# Swapping residues in a nanobody against a DUF1127 protein

A lone arginine stands out in this binding site, which otherwise consists mostly of acidic and hydrophobic side chains on helices and their connecting loops. The target is a DUF1127 domain-containing protein from Harenicola maris, and the binder is a nanobody (VHH). All structures and binding outcomes here are computed predictions, with nothing measured in an assay.

Target: MANAFALDRIAPGYTDKFQRAFARYQANRELKKAYRATLNELQELSNRELSDLGMHRSNLRSIAYQAVYHAG

Starting nanobody: QVQLQESGGGLVQAGGSLRLSCAASGSSISTARLGWYRQAPGKQREFVAISLRFLNLSAGSVKGRFTISRDNAKNTVYLQMNSLEPEDTAVYYCNVYKKGVNYWGQGTQVTVSA

Backbone model:
């Protein structure tokens, strides 16, 4: 008769694979939240402020992406 | 309402450093855009640095020398100024932008002598 110990042993490596996949999913979700927040904040800057920063509105997506996904 | 109190200004020799502080009260700065601006006599107010939630930026004229930072737990924003030059002499203003409203401090004088 299969029992609880058999269920615990069914997928030791399979559980690790799911845990790693879920961790990647959560990290990507947090990066996307950070990117969207950063982009929104940059888009709220005035044209004067963007000019002082050496930025153009056409560059804001790239700047936000690099800030969040490249960490620096 | 957000109230801002700047401190840390003063007289310093060229090449020196200062750290400006701006304590905020009345509301949290954790989701706010924070900034430092400056104005020298007879000149237009100049953007210096801005702190977003995930990105800090400095104007090209002070890049590499001035660094904005924030401590959300102390509700305080800072401006670390290194390698100061006489042309950095100005009144420095703290700015908080939250929910479409700009809040400004009274300013703190920074004077850099040759």
């Amino acid at each position: 008769m299969a029992n609880a110990f058999a269920l615990d042993r069914i997928a030791p490596g399979y559980t690790d694979k799911f845990q790693r996949a879920f961790a990647r999913y959560q990290a990507n979700r947090e990066l996307k939240k950070a990117y969207r927040a950063t982009l929104n904040e940059l888009q709220e800057l005035s044209n004067r402020e963007l000019s002082d920063l050496g930025m153009h509105r056409s560059n804001l997506r790239s700047i936000a992406y690099q800030a969040v996904y490249h960490a620096g | 309402q957000v109230q801002l109190q700047e401190s840390g200004g003063g007289l310093v020799q060229a090449g020196g450093s200062l750290r400006l502080s701006c304590a905020a009260s009345g509301s949290s700065i954790s989701t706010a855009r924070l900034g430092w601006y400056r104005q020298a006599p007879g000149k237009q107010r100049e953007f210096v640095a801005i702190s977003l939630r995930f990105l800090n930026l400095s104007a090209g004229s002070v890049k590499g020398r001035f660094t904005i930072s924030r401590d959300n737990a102390k509700n305080t924003v800072y401006l670390q100024m290194n390698s100061l030059e006489p042309e950095d002499t100005a009144v420095y203003y703290c700015n908080v932008y939250k929910k479409g409203v700009n809040y400004w401090g009274q300013g703190t004088q920074v004077t850099v002598s040759a």

Numbering runs sequentially along each chain, without an antibody scheme. Residues are the nanobody's unless marked as the target's.

At the start, CDR2 supplies most of the hydrophobic contact. Ile50 meets target Leu45, Leu52 meets target Glu41 and Leu42, and Phe54, Leu55 and Leu57 extend the patch. In the framework, Phe47 rests on target Asp52 and Leu53, while Tyr37 and Gln44 hydrogen-bond to target Glu49 and Arg48, respectively.

## Design 1: L52F, F54Y, L55N

Following these CDR2 swaps, the target is predicted to be bound worse than by the starting design. Originally, Phe54 covers target Ala34 and Ala37, and Leu55 lies against target Thr38 and Ala67. The variant has no reliable pose. Polar asparagine may suit that surface poorly, but the effects can't be separated.

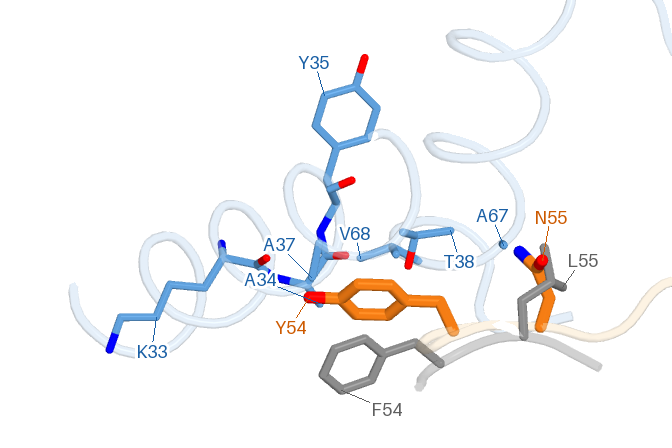
L55N and F54Y are overlaid on the earlier pose near target Ala34, Thr38 and Ala67, with old side chains gray, new ones orange and target residues blue. These views use one predicted model apiece and draw its polar contacts as dashes; only those that persist from model to model count as bonds in the text.

## Design 2: R33I, L52K, F54Q

With these swaps in place, predicted binding falls. Arg33, in CDR1, normally touches target Leu45 and forms a salt bridge with target Glu49. Isoleucine can't make that bridge, and two hydrophobic CDR2 residues turn polar. Either could matter, though the new pose is uncertain.

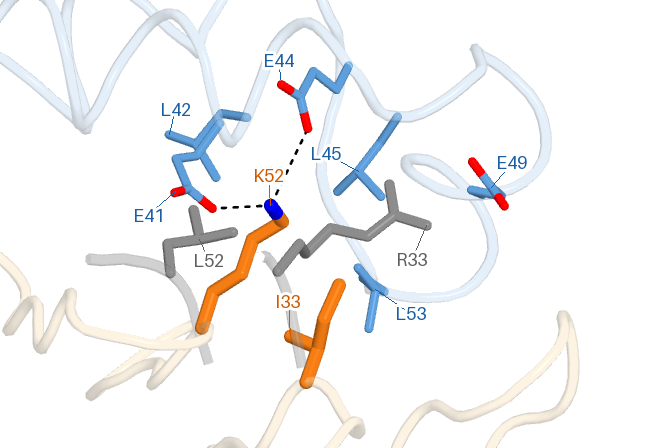
L52K and R33I appear beside target Glu41, Leu42, Leu45 and Glu49.

## Design 3: R33D

Compared with the start, R33D ranks lower for predicted binding. No dependable pose emerges, but the likely problem is charge: aspartate replaces the partner of target Glu49 with another acid.

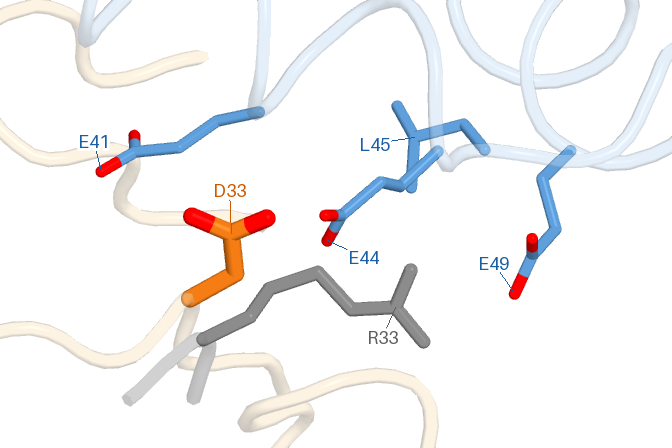
R33D is shown with target Glu41, Glu44, Leu45 and Glu49.

## Design 4: L52N, R53K, L55I

The computed effect of this trio is unfavorable. Leu52 and Arg53 both start against target Glu41, with Arg53 adding a backbone hydrogen bond. Losing leucine's hydrophobic surface is a plausible cost, although the variant can't be placed well enough to tell.

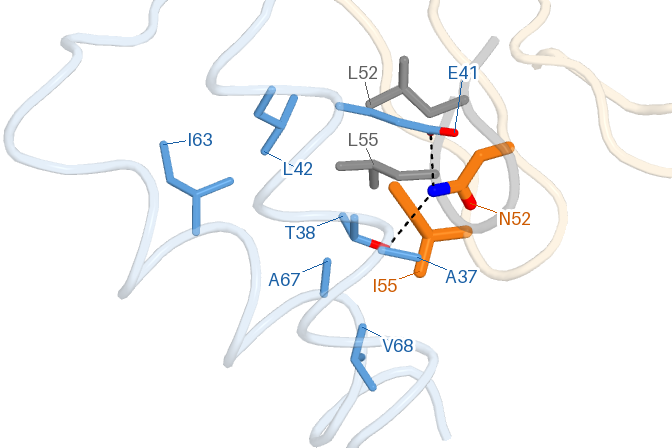
L55I and L52N are drawn near target Thr38, Leu42 and Ala67.

## Design 5: R33Y, R53E, F54W

In the modelled complex, this variant binds far less favorably than the start. Tyrosine removes the charge facing target Glu49, glutamate reverses one beside target Glu41, and tryptophan adds bulk near target Ala34. Without a trustworthy pose, the cause stays open.

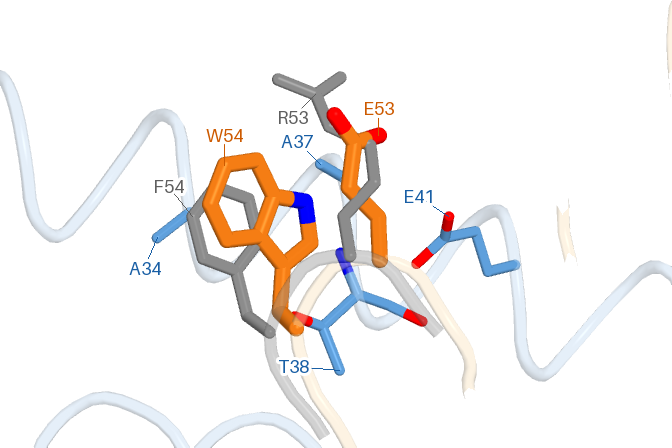
F54W and R53E are overlaid on the earlier pose near target Ala34, Ala37 and Glu41.

## Design 6: R33S, L52V, A59P

After these swaps, expect weaker binding than the start's. Serine gives up the salt bridge, valine has less reach toward target Leu42, and proline constrains CDR2 where Ala59 grazes target Asp52 and Leu53. Any could contribute, and the pose is unresolved.

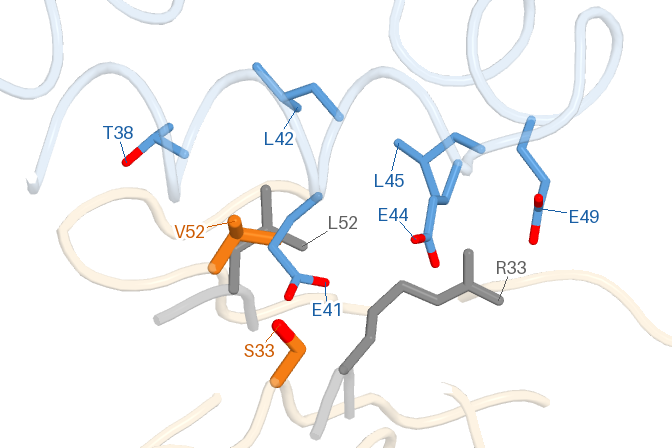
L52V and R33S appear with target Glu41, Leu42 and Glu49.

## Design 7: F54Y, L57Y, Y97R

With these three in place, predicted binding rises sharply, making this the best design so far. Tyr54 keeps target Ala34 and trades target Ala37 for Val68. Tyr57 retains target Met55, while Ile50 takes over contact with target Leu53. Phe47 gains a backbone hydrogen bond to target Asp52.

In CDR3, Arg97 only brushes target Glu44, though its charge may suit that acidic region. Arg33 loses its salt bridge and Arg53 leaves target Glu41. The interface seems to resettle, and no single swap can claim the gain.

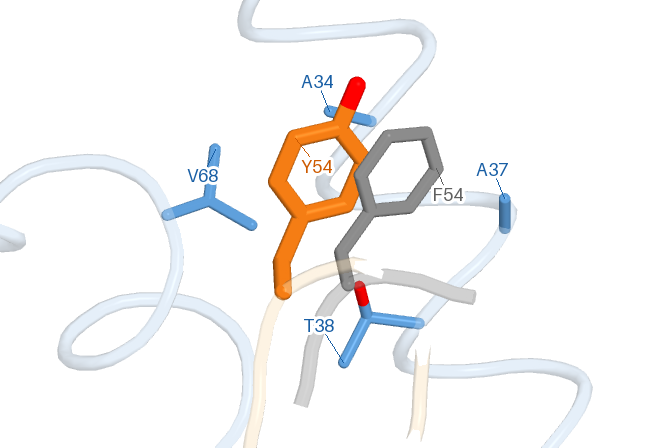
F54Y is shown among target Ala34, Ala37, Thr38 and Val68.

## Design 8: R33Y, L52F, L55F

Against design 7, this variant ranks far lower for predicted binding. Both leucines previously touch target Leu42, and Arg33 touches target Leu45. Aromatic rings may crowd this area, but there is no credible pose to confirm it.

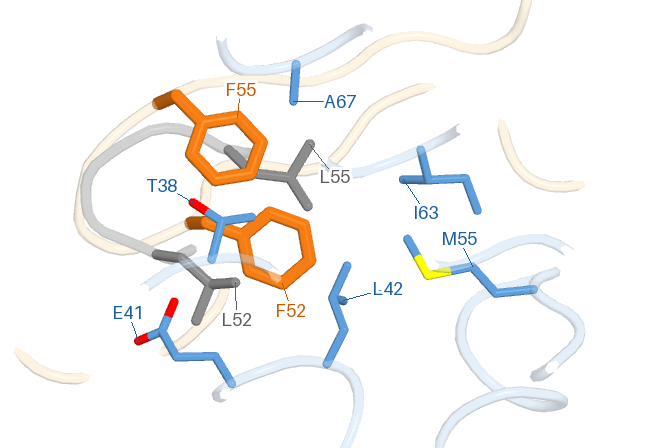
L55F and L52F are drawn with target Glu41, Leu42 and Ala67.

## Design 9: Y54L, Y57V, R97P

The predicted effect here is strongly unfavorable. The rings lying on target Ala34, Val68 and Met55 give way to smaller side chains, and proline may distort the base of CDR3. The variant's placement is too uncertain to distinguish these possibilities.

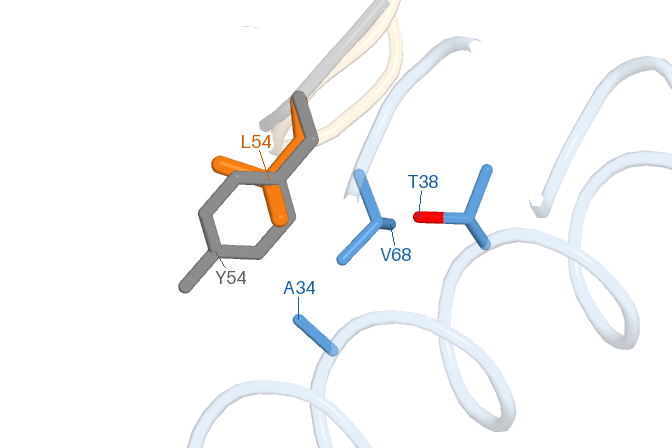
Y54L appears near target Ala34, Thr38 and Val68.

## Design 10: R53E

In the modelled complex, R53E binds more favorably than design 7 and is carried forward. Neither residue holds a steady target contact, so contacts don't explain the gain. The same swap appears in design 5, showing that a poor combination says little about one member on another background.

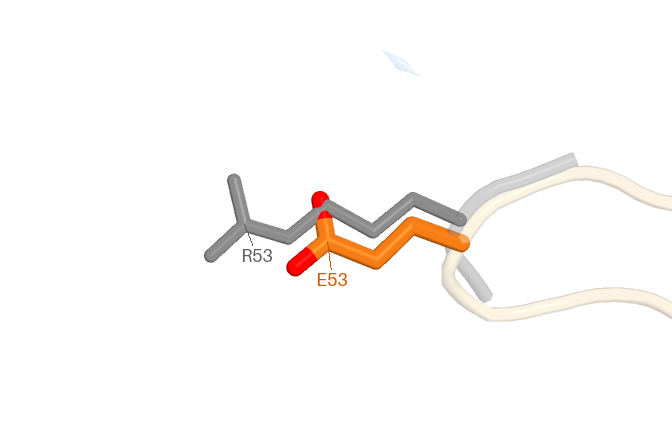
R53E is shown with no target residue close enough to draw.

## Design 11: N56D

Following N56D, the target is predicted to be bound about as well as by design 10. Neither side chain at this CDR2 position engages the target consistently, which may be why the charge is tolerated. Design 10 remains the base.

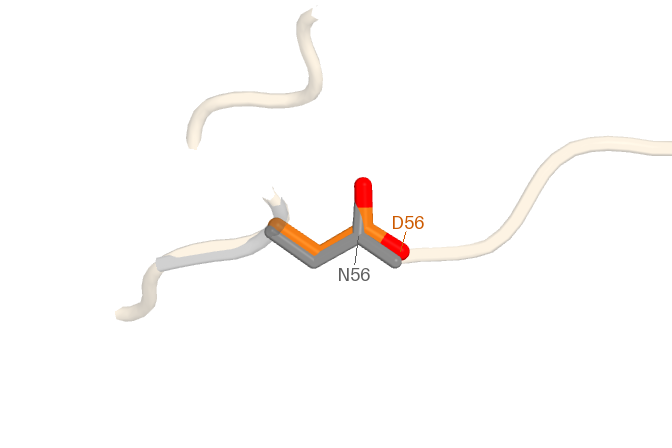
N56D appears without any target residue in drawing range.

## Design 12: Y57G

With Y57G in place, predicted binding drops. Tyrosine's contact with target Met55 disappears, and glycine merely skims target Leu53. Despite some new contacts elsewhere, framework Gln44 and Arg45 lose their hydrogen bonds to target Arg48. Glycine may loosen CDR2 and let the nanobody shift.

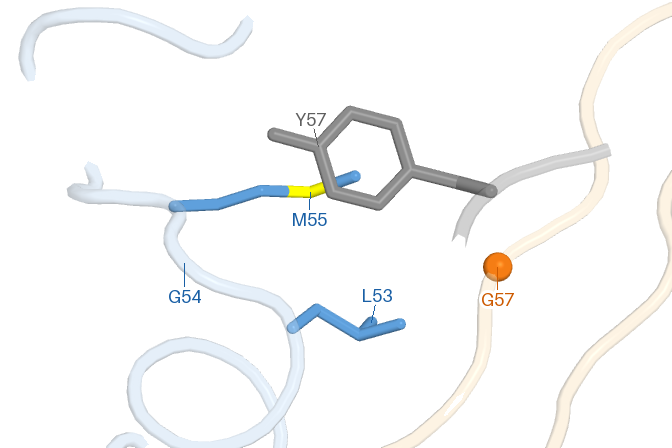
Y57G is drawn beside target Leu53, Gly54 and Met55.

## Design 13: Y54M, Y57W, A59Y

This variant ranks about level with design 10 for predicted binding and isn't kept. Trp57 adds contact with target Leu53 and Ile63, plus a hydrogen bond to that leucine's backbone, and Tyr59 reaches target Gly54. Met54 holds target Val68 but loses target Ala34. Gains and losses may cancel.

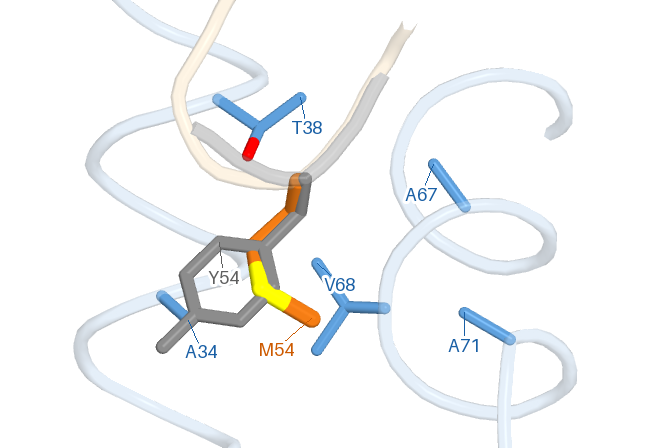
Y54M is shown near target Ala34, Ala67 and Val68.

## Design 14: I50G, L55R, S58R

The computed effect of these swaps is strongly unfavorable. Glycine removes the side chain resting on target Leu45 and Leu53, while Arg55 brings charge to the hydrophobic cluster of target Leu42, Ile63 and Ala67. Both look costlier than replacing peripheral Ser58, though no reliable pose supports that inference.

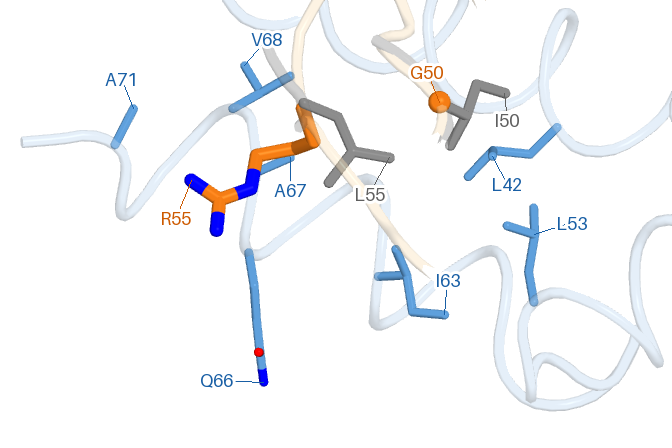
L55R and I50G are overlaid on the earlier pose near target Leu42, Leu53, Ile63 and Ala67.

## Design 15: N56D, Y57N, S58Y

As modelled, this variant binds more favorably than design 10 and becomes the best design so far. Asp56 has no steady partner, Asn57 largely gives up target Met55, and Tyr58 only grazes target Leu53. Meanwhile, Arg33 gains a salt bridge to target Glu41 and a hydrogen bond to its backbone, so the benefit may be indirect.

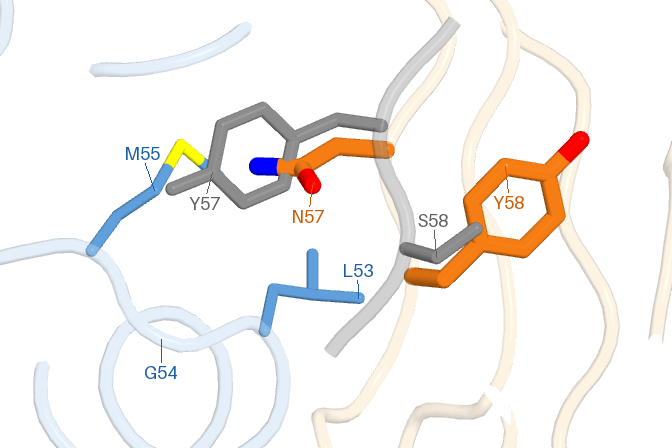
Y57N and S58Y appear beside target Leu53, Gly54 and Met55.

## Design 16: N57V, R97N, N102Y

After these swaps, expect far weaker binding than design 15's. Val57 settles onto target Leu53 and Met55, but position 97 loses its salt bridges to target Glu41 and Glu44, and Arg33 releases target Glu41. Tyr102, in CDR3, hardly reaches the target. The added packing apparently can't offset the disrupted charge network.

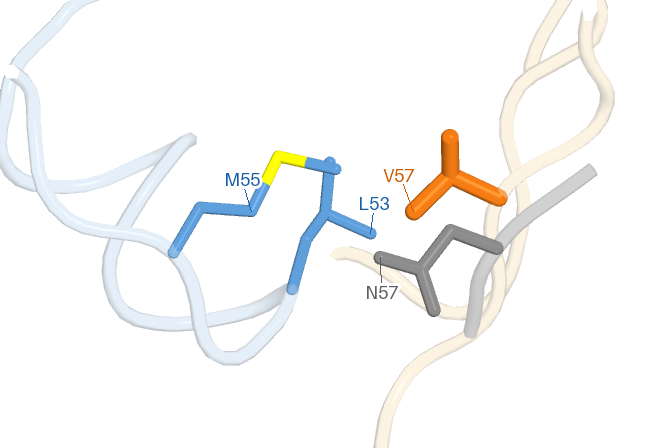
N57V is drawn with target Leu53 and Met55.

## Design 17: L52I, Y54L, N57H

With this trio in place, predicted binding stays about level, so design 15 stands. Ile52 adds target Thr38, and His57 hydrogen-bonds to the backbone of target Leu53. Possibly offsetting this, Leu54 keeps only target Val68, and Arg33 loses its salt bridges.

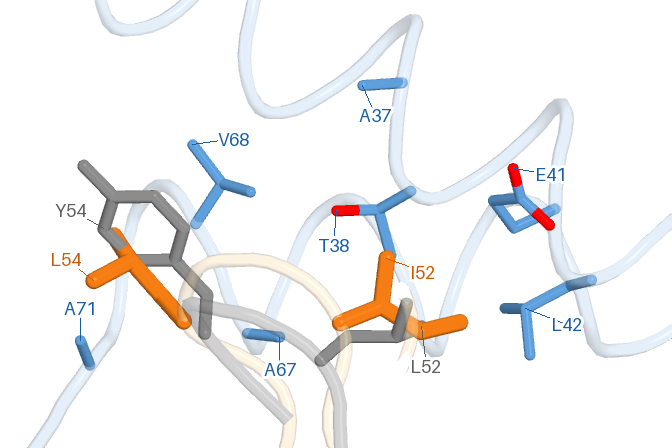
L52I and Y54L are shown near target Thr38, Leu42 and Val68.

## Design 18: R97N

Against design 15, R97N ranks about equally for predicted binding and isn't kept. Arg97's salt bridges to target Glu41 and Glu44 vanish, yet Arg33 keeps its bridge to target Glu41, which may suffice. Design 16's large loss therefore seems to require N57V, N102Y or a combined effect.

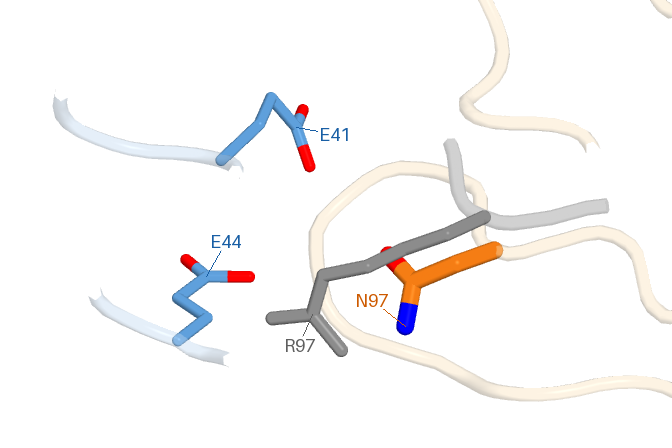
R97N appears beside target Glu41 and Glu44.

## The final design

Design 15 is the overall best, with far better predicted binding than the start. It carries R53E, F54Y, N56D, L57N, S58Y and Y97R.

Final nanobody: QVQLQESGGGLVQAGGSLRLSCAASGSSISTARLGWYRQAPGKQREFVAISLEYLDNYAGSVKGRFTISRDNAKNTVYLQMNSLEPEDTAVYYCNVRKKGVNYWGQGTQVTVSA

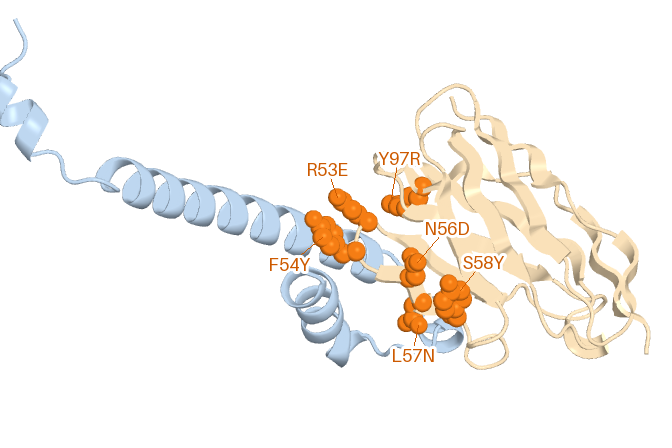
The whole final complex shows the target in pale blue and the nanobody in pale orange, with changed side chains as orange spheres.

## What this target wants

The predictions favor a hydrophobic CDR2 core: Ile50 on target Leu53, Leu52 on target Glu41 and Leu42, and Leu55 on target Leu42, Ile63 and Ala67. Medium aliphatic side chains look safest. Polar or aromatic replacements at 52 and 55, and glycine at 50, occur only in lower-ranked designs, though always alongside other swaps. Position 54 suits tyrosine reaching target Val68, with methionine and leucine tolerated in some combinations.

They also favor arginine at 33, facing target Glu41 and Glu44, while Arg97 appears replaceable. Framework Tyr37, Gln44 and Phe47 hold the target stretch from Arg48 to Leu53, although no swap tests them.

Position 57 accepts varied side chains, and extra contact there doesn't reliably improve predicted binding. The clearest things to avoid, from single swaps, are glycine at 57 and aspartate at 33.